Interviewer: The target is the bacterial addiction module toxin RelE: MTNIKPSTYQIKLAATCKKSLKKLSDSDKEAFKIVVEKLINDEVLDAKYNDHRLIGNLKDFRECHIKPDLLLIYQKRADELVLYCLDVGSHSKLFGR

The starting binder is a nanobody, numbered sequentially along its chain: QVQLVESGGGLVQPGRSLRLSCAASGYKLDDDQMAWYRQAPGKQRELVASILVLELSFYADSVKGRFTISRDNGKNTVYLQMNSLKPEDTAVYYCNVYRGEYWGQGTQVTVSS

The predicted pose of the binder on its target:
Amino acid sequence: MTNIKPSTYQIKLAATCKKSLKKLSDSDKEAFKIVVEKLINDEVLDAKYNDHRLIGNLKDFRECHIKPDLLLIYQKRADELVLYCLDVGSHSKLFGR
Amino acid sequence: QVQLVESGGGLVQPGRSLRLSCAASGYKLDDDQMAWYRQAPGKQRELVASILVLELSFYADSVKGRFTISRDNGKNTVYLQMNSLKPEDTAVYYCNVYRGEYWGQGTQVTVSS
Repeated sequence: MTNIKPSTYQIKLAATCKKSLKKLSDSDKEAFKIVVEKLINDEVLDAKYNDHRLIGNLKDFRECHIKPDLLLIYQKRADELVLYCLDVGSHSKLFGR
Repeated sequence: QVQLVESGGGLVQPGRSLRLSCAASGYKLDDDQMAWYRQAPGKQRELVASILVLELSFYADSVKGRFTISRDNGKNTVYLQMNSLKPEDTAVYYCNVYRGEYWGQGTQVTVSS
């Protein structure tokens, strides 16, 4: 096998995600950094992160649990090598319950 | 009128350190995303490090623990501190501003064994 190690993904934040990040506690920002660094290096997330596809109007996005109630909504665009972060926050903030 | 100028490259022995700088003009860096990329001869340009809003920094696995990205908004400059350099780090290093896709001209880093 002559495969070259995959290139690292560039991060792009939606405007809403940038605003949400500014409101997170220091502990939550650190947890975000850890998970996003795994994603840009194309690491398979551990089961505890409960990474899965979303349905409905967000069917092209994935969700993972940075913490039990700190969710990241994201999309990997492999052709562009971009990790697009749509938003981050609690379940109630993101989905309104 | 946006210009990005990289500097700090050179020829060094393995195990040594270099500090790259990227000075911006015509554009205020503030909390925009900046990145360092590198390109070795015959290879595609690859991401090395990113710095986002709130000084959140992210690294390629190949440089994690050895390189540190930082910025000084007062000097409108972003830095890449490169420690424990290896021959595999030999490349032209480019800084990039996410918005507008602005690139510098690059600075050569050569690590000779």

Where do they meet?

Designer: On a RelE strand running from Gln10 to Leu13, and on helical residues between Lys18 and Asn41. The nanobody's CDR2 lays hydrophobic side chains across this surface, while CDR1, CDR3 and the framework add contacts around it. All structures and binding outcomes here are computed predictions, not measurements.

Interviewer: What happens with L52I and F58N, both in CDR2?

Designer: Predicted affinity is much lower. In the starting design, Leu52 touches RelE's Ile11 and Leu13, and Phe58 covers its Ile11, Phe32, Lys33, Val36 and Glu37. A small polar asparagine probably cannot replace that ring, but the mutant has no reliable pose to confirm it.

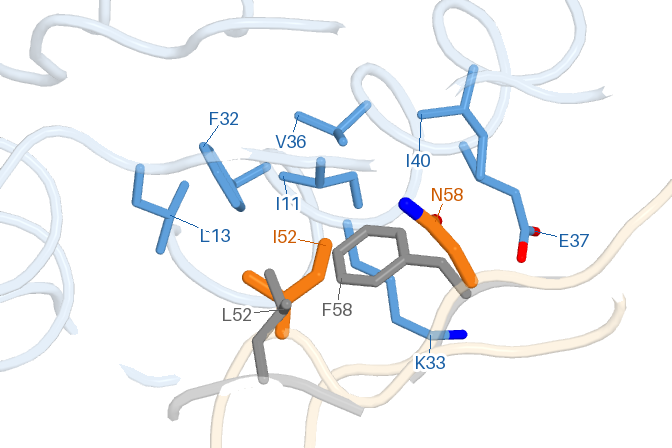
F58N and L52I overlaid on the earlier pose near RelE's Ile11, Leu13 and Val36, with old side chains gray, new ones orange and target residues blue. In every panel, a dashed line is a polar contact in that particular model; the text counts only contacts that most of the models share.

Interviewer: And S50G with L54I?

Designer: Predicted affinity falls sharply. Ser50's hydrogen bond to RelE's Gln10 goes, as glycine has no hydroxyl. Ile54 keeps none of leucine's steady contacts with the target's Leu21, Lys22 and Lys29, and the binder's Val53 also leaves Lys22.

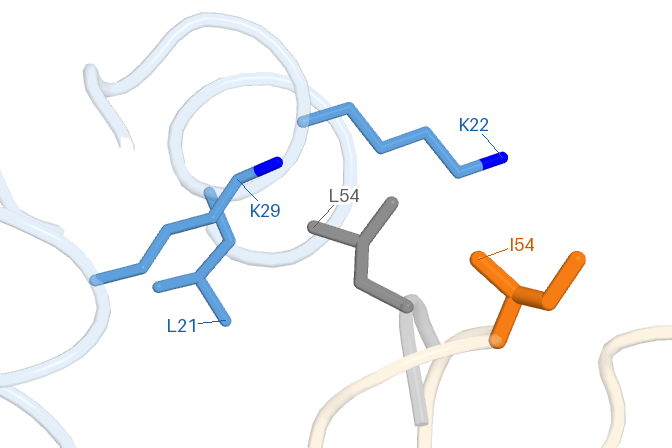
L54I beside RelE's Leu21, Lys22 and Lys29.

Interviewer: How about L52R, L56R, S57N and F58Y?

Designer: Far lower predicted affinity, with no dependable pose. Leu56 normally rests against RelE's Leu21 and Phe32. Arginines at 52 and 56 would bring positive charge to a hydrophobic patch bordered by lysines, a plausible problem, though the four mutations cannot be separated.

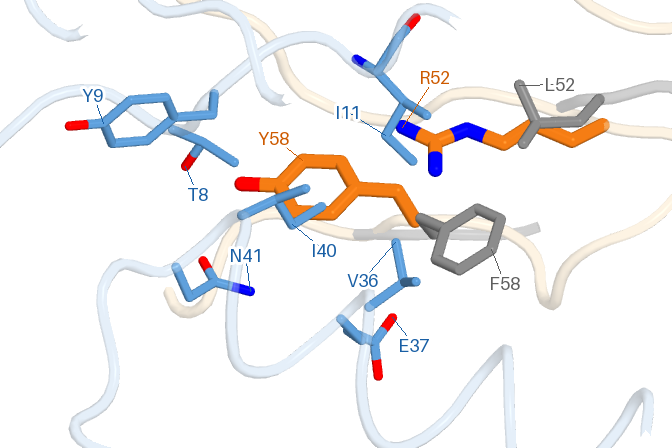
F58Y and L52R overlaid on the earlier pose near RelE's Ile11, Val36 and Ile40.

Interviewer: What do S50F and L54N do?

Designer: They leave predicted affinity much lower, and the pose uncertain. Phenylalanine cannot make serine's hydrogen bond to the target's Gln10, and asparagine offers less nonpolar surface where Leu54 meets the target's Leu21. Either could matter.

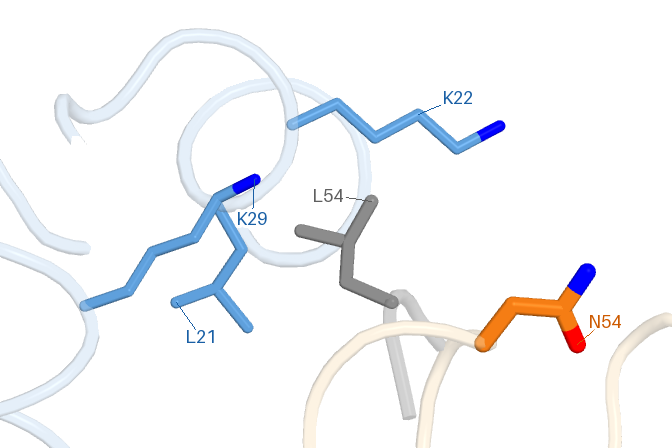
L54N near RelE's Leu21, Lys22 and Lys29.

Interviewer: Suppose the mutant carries Q33F, L56R, F58M and Y98N.

Designer: Predicted affinity drops steeply. The mutations remove Gln33's hydrogen bonds to RelE's Gln10 and Ile11 backbone, replace Tyr98 beside its Lys12, and alter the hydrophobic center of CDR2. Without a trustworthy pose, I cannot apportion the loss.

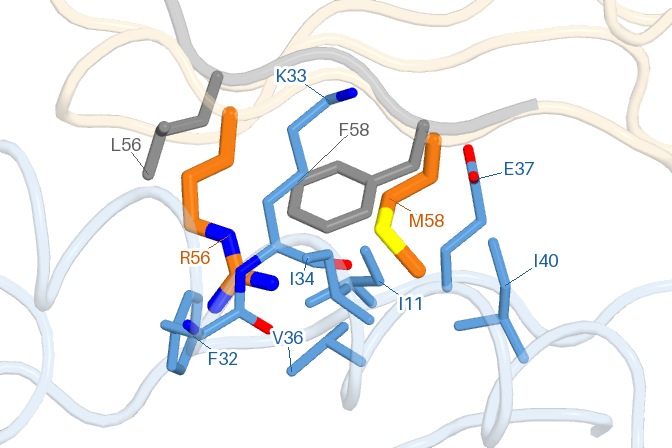
F58M and L56R overlaid on the earlier pose near RelE's Ile11, Phe32 and Val36.

Interviewer: And V53A with L56V?

Designer: Much lower predicted affinity again, and no settled pose. Both side chains shrink, so they may fall short of the target's Lys18 and Lys22, which Val53 reaches, and its Leu21 and Phe32, which Leu56 reaches.

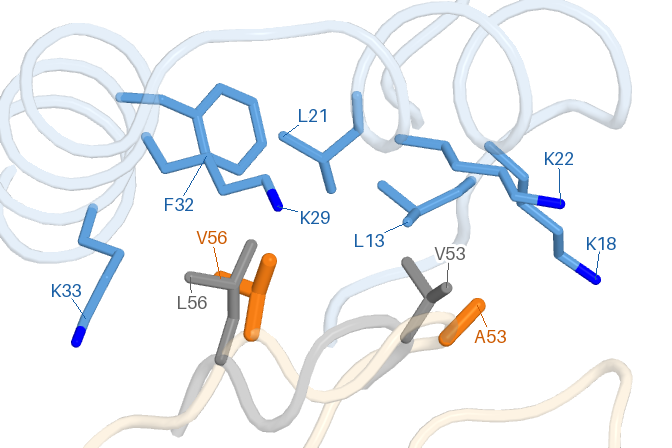
L56V and V53A near RelE's Lys18, Leu21, Lys22 and Phe32.

Interviewer: What about V53P in CDR2 and Y98V in CDR3?

Designer: Predicted affinity is higher, and this mutant becomes the current lead. Val98 lies against RelE's Gln10, whereas tyrosine lay against Lys12. Pro53 has no lasting target contact here. Proline restricts the backbone and might steady the loop, but the contacts alone don't explain the gain.

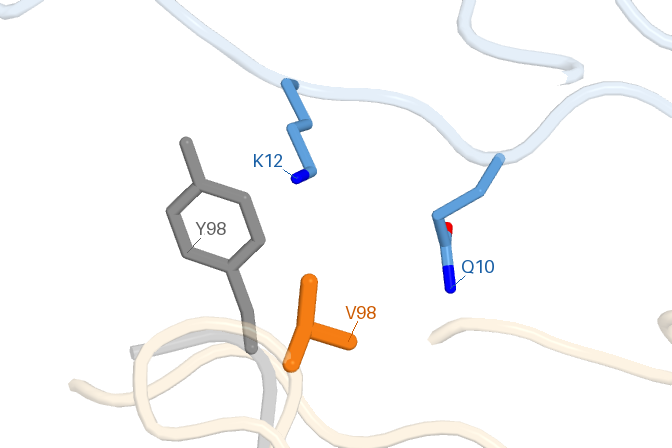
Y98V beside RelE's Gln10 and Lys12.

Interviewer: On that lead, what do D32E in CDR1 and R99Q in CDR3 give?

Designer: Higher predicted affinity, so both join the current lead. Neither acid at 32 holds a target contact, and Gln99 only grazes RelE's Lys18, where arginine had no steady partner. Removing a positive charge near a lysine-rich surface may help, though that is an inference.

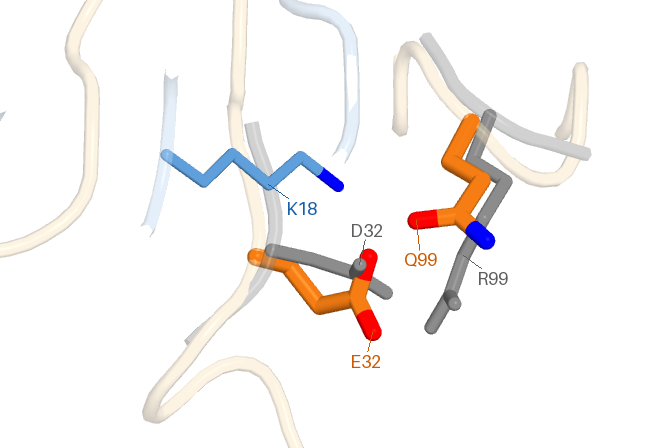
R99Q and D32E with RelE's Lys18.

Interviewer: How does the combination D31Y, S57Y, Y59K and Q99D fare?

Designer: Its predicted affinity is far below the current lead's. Tyr57 gains a hydrogen bond to RelE's Lys33, Asp99 forms a salt bridge with Lys18, and Lys59 keeps the backbone bonds to Glu37 and Asn41. However, Tyr31 loses aspartate's faint contact with the target's Lys22, and the binder's Glu101 loses its salt bridge to Lys12. New polar contacts do not guarantee a gain.

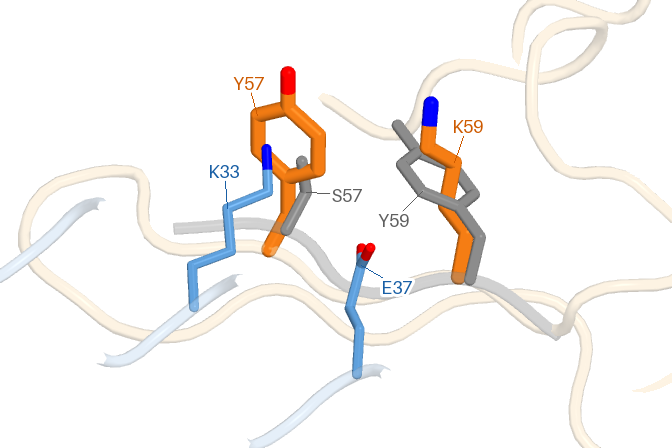
Y59K and S57Y near RelE's Lys33 and Glu37.

Interviewer: And L54G with L56I?

Designer: Predicted affinity is much lower. Position 54 trades side-chain contact with RelE's Lys22 for a backbone hydrogen bond to Lys29. Position 56 shifts from the target's Leu21 and Lys29 to Lys29, Phe32 and Lys33. The binder's Asp31, Leu52 and Pro53 gain contacts, but Ser50 loses its bond to RelE's Gln10, which may contribute to the drop.

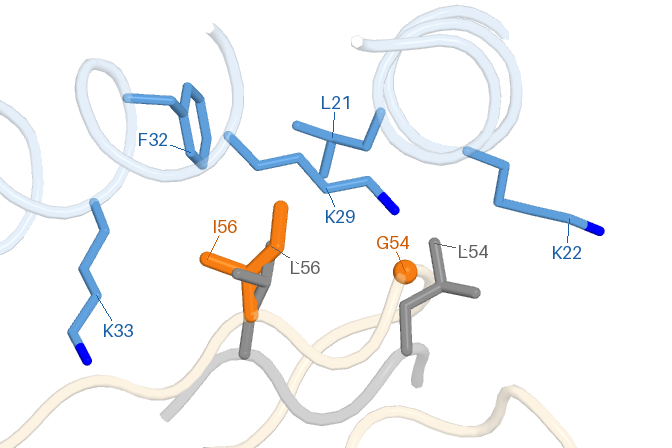
L56I and L54G near RelE's Leu21, Lys22, Lys29, Phe32 and Lys33.

Interviewer: What if L56I is paired with S57A?

Designer: Predicted affinity is lower than the current lead's. Ile56 keeps RelE's Leu21 and Lys29 and adds Lys33. Ala57 brushes that same lysine but loses serine's light touch on Glu37. These small shifts offer no clear explanation.

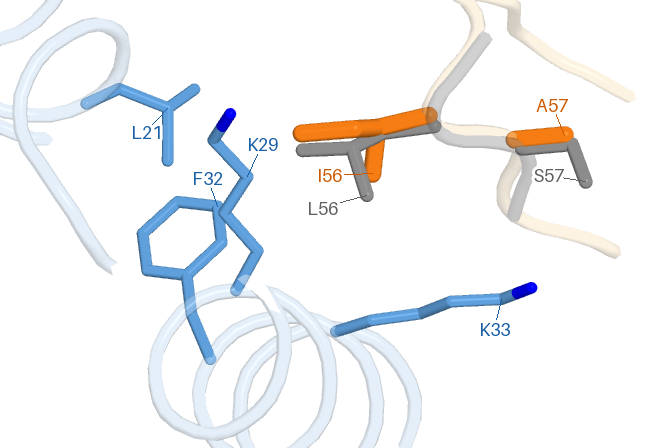
L56I and S57A near RelE's Leu21, Lys29 and Lys33.

Interviewer: What comes of S50L, L54K, L56A and Y59W?

Designer: A large fall in predicted affinity, with no credible pose. Leu50 lacks the hydroxyl that bonds to RelE's Gln10, Lys54 would put like charge near its Lys22, and Ala56 offers little to its Leu21. Any of these could contribute, as could the bulky tryptophan.

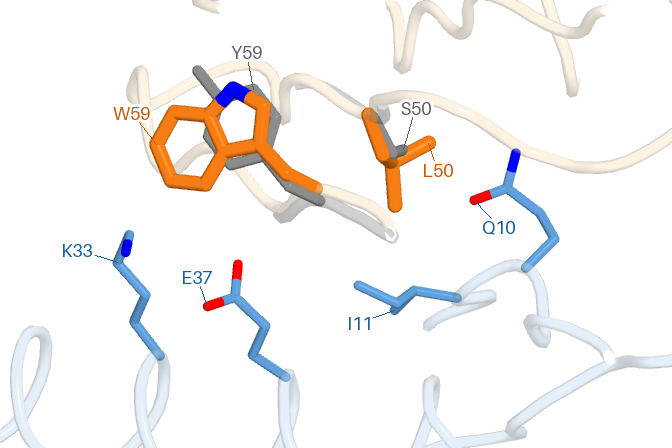
Y59W and S50L overlaid on the earlier pose near RelE's Gln10, Ile11 and Glu37.

Interviewer: And K28T in CDR1, with S57A?

Designer: Predicted affinity is essentially unchanged, and the current lead stays. Position 28 has no steady target contact either way, and alanine skims RelE's Lys33 and Glu37 much as serine does. Both positions seem to tolerate these swaps.

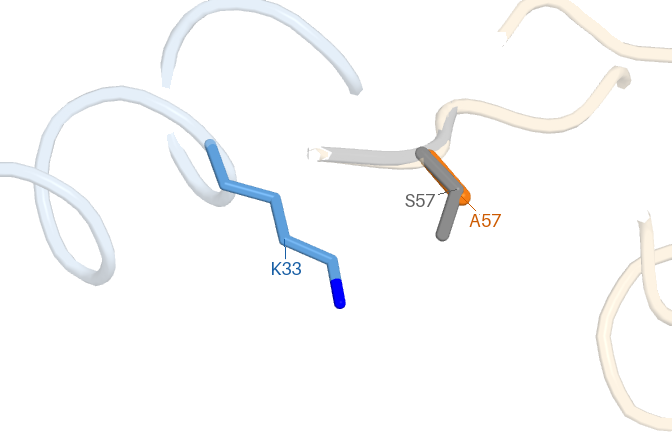
S57A beside RelE's Lys33.

Interviewer: How do S50D and L56F perform?

Designer: Predicted affinity goes down. Asp50 bonds to RelE's Gln10 and Ile11 backbone, and Phe56 extends leucine's reach to the target's Phe32 and Lys33. Meanwhile the binder's Gln33 and Leu47 lose Gln10, and its Glu101 loses Lys12. Local gains may be offset by disruption along the target's strand.

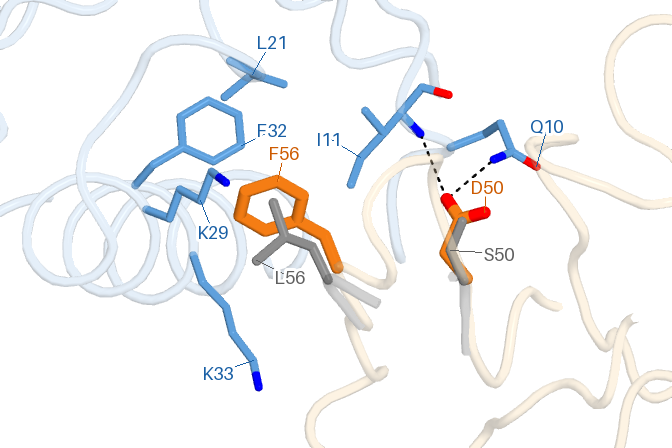
L56F and S50D near RelE's Gln10, Ile11, Leu21 and Phe32.

Interviewer: What about Q33V, L54G, L56I and S57A together?

Designer: Predicted affinity is higher, making this the current lead. Val33 gives up glutamine's hydrogen bonds for hydrophobic contact with RelE's Leu13. Gly54 again bonds to the target's Lys29, and Ile56 meets its Lys29, Phe32 and Lys33. The binder's Asp31 and Glu32 form salt bridges with Lys22 and Lys18, although its Tyr59 loses the backbone bonds and its Phe58 leaves the target's Phe32.

Compared with the L54G and L56I mutant, only Q33V and S57A are added, and Ser50 now keeps its hydrogen bond. Since S57A looked neutral alongside K28T, valine may be what lets the reshaped loop fit, but no mutant isolates it.

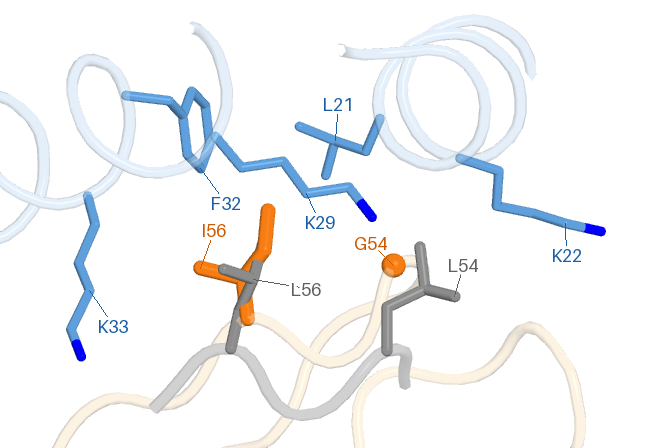
L56I and L54G near RelE's Leu21, Lys29, Phe32 and Lys33.

Interviewer: From there, what do I56L and V98T do?

Designer: They lower predicted affinity greatly. Leu56 swaps RelE's Lys33 for Leu21, which the binder's Leu52 no longer touches. Thr98 keeps valine's contacts with the target's Gln10 and Lys12, yet the binder's Leu47 and Ser50 both lose Gln10. Leucine served at 56 earlier, so its fit may depend on its neighbors, or the more polar threonine may be responsible.

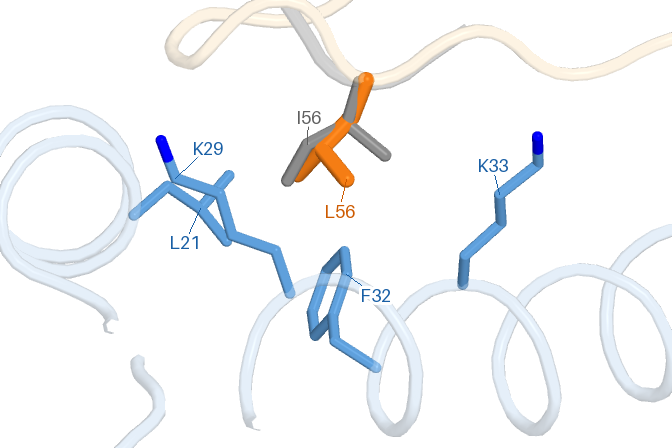
I56L near RelE's Leu21, Lys29, Phe32 and Lys33.

Interviewer: And S50Y with I56V?

Designer: Predicted affinity is lower. Tyr50 bonds to the backbone of RelE's Tyr9 and leans on Gln10 and Ile11, but serine's bond to Gln10 disappears, as does the binder's Leu47 contact there. The shorter Val56 gains the target's Leu21 and loses Phe32. Either trade could be costly.

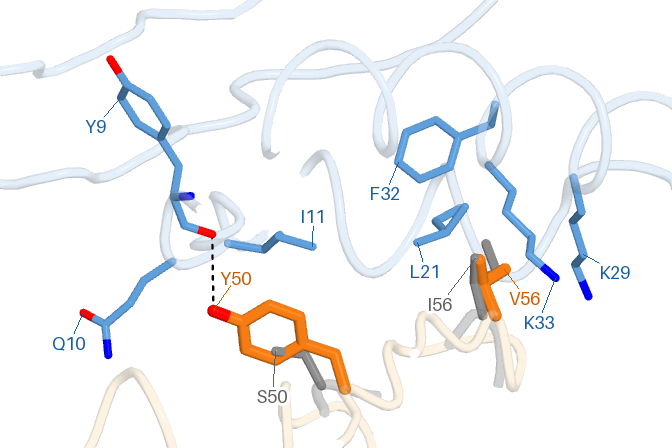
I56V and S50Y near RelE's Tyr9, Gln10, Leu21 and Phe32.

Interviewer: Which design comes out best overall?

Designer: The one carrying D32E, Q33V, V53P, L54G, L56I, S57A, Y98V and R99Q. Its predicted affinity is much higher than the starting design's, and its interface is modelled with confidence.

Its sequence is: QVQLVESGGGLVQPGRSLRLSCAASGYKLDDEVMAWYRQAPGKQRELVASILPGEIAFYADSVKGRFTISRDNGKNTVYLQMNSLKPEDTAVYYCNVVQGEYWGQGTQVTVSS

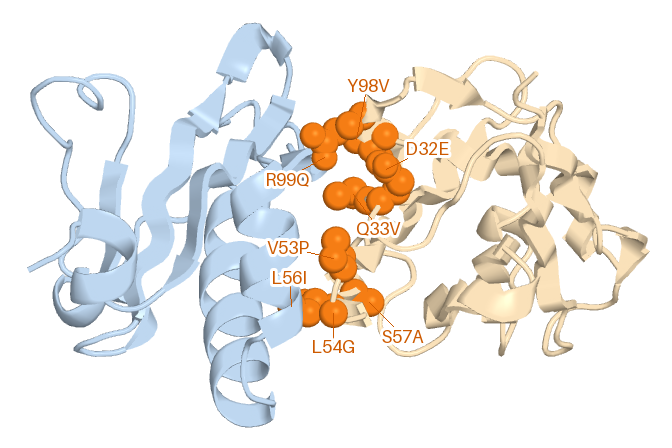
The final complex, with RelE pale blue, the nanobody pale orange and side chains that differ from the start as orange spheres.

Interviewer: So what does RelE want from a binder?

Designer: The predictions favor hydrophobic side chains over its Ile11, Leu13, Leu21, Phe32, Val36 and Ile40, supplied by the binder's Val33, Leu52, Pro53, Ile56 and Phe58. Gly54 adds a backbone bond to the target's Lys29, though it pays off only in combination.

On the strand, they favor a small Ser50 and Tyr37 hydrogen bonding to RelE's Gln10, with the binder's Leu47 and Val98 alongside and its Gln99 bonding to the target's Leu13 backbone. At the rim, they favor complementary charges: the binder's Asp31, Glu32 and Lys64 against RelE's Lys22, Lys18 and Glu37, respectively.

They disfavor adding positive charge at binder positions 52, 54 or 56, shrinking 56, or replacing Ser50 or Phe58. Each of those changes came with other mutations, so the individual blame is uncertain. Above all, they disfavor gaining a local contact while loosening the hold on RelE's Gln10.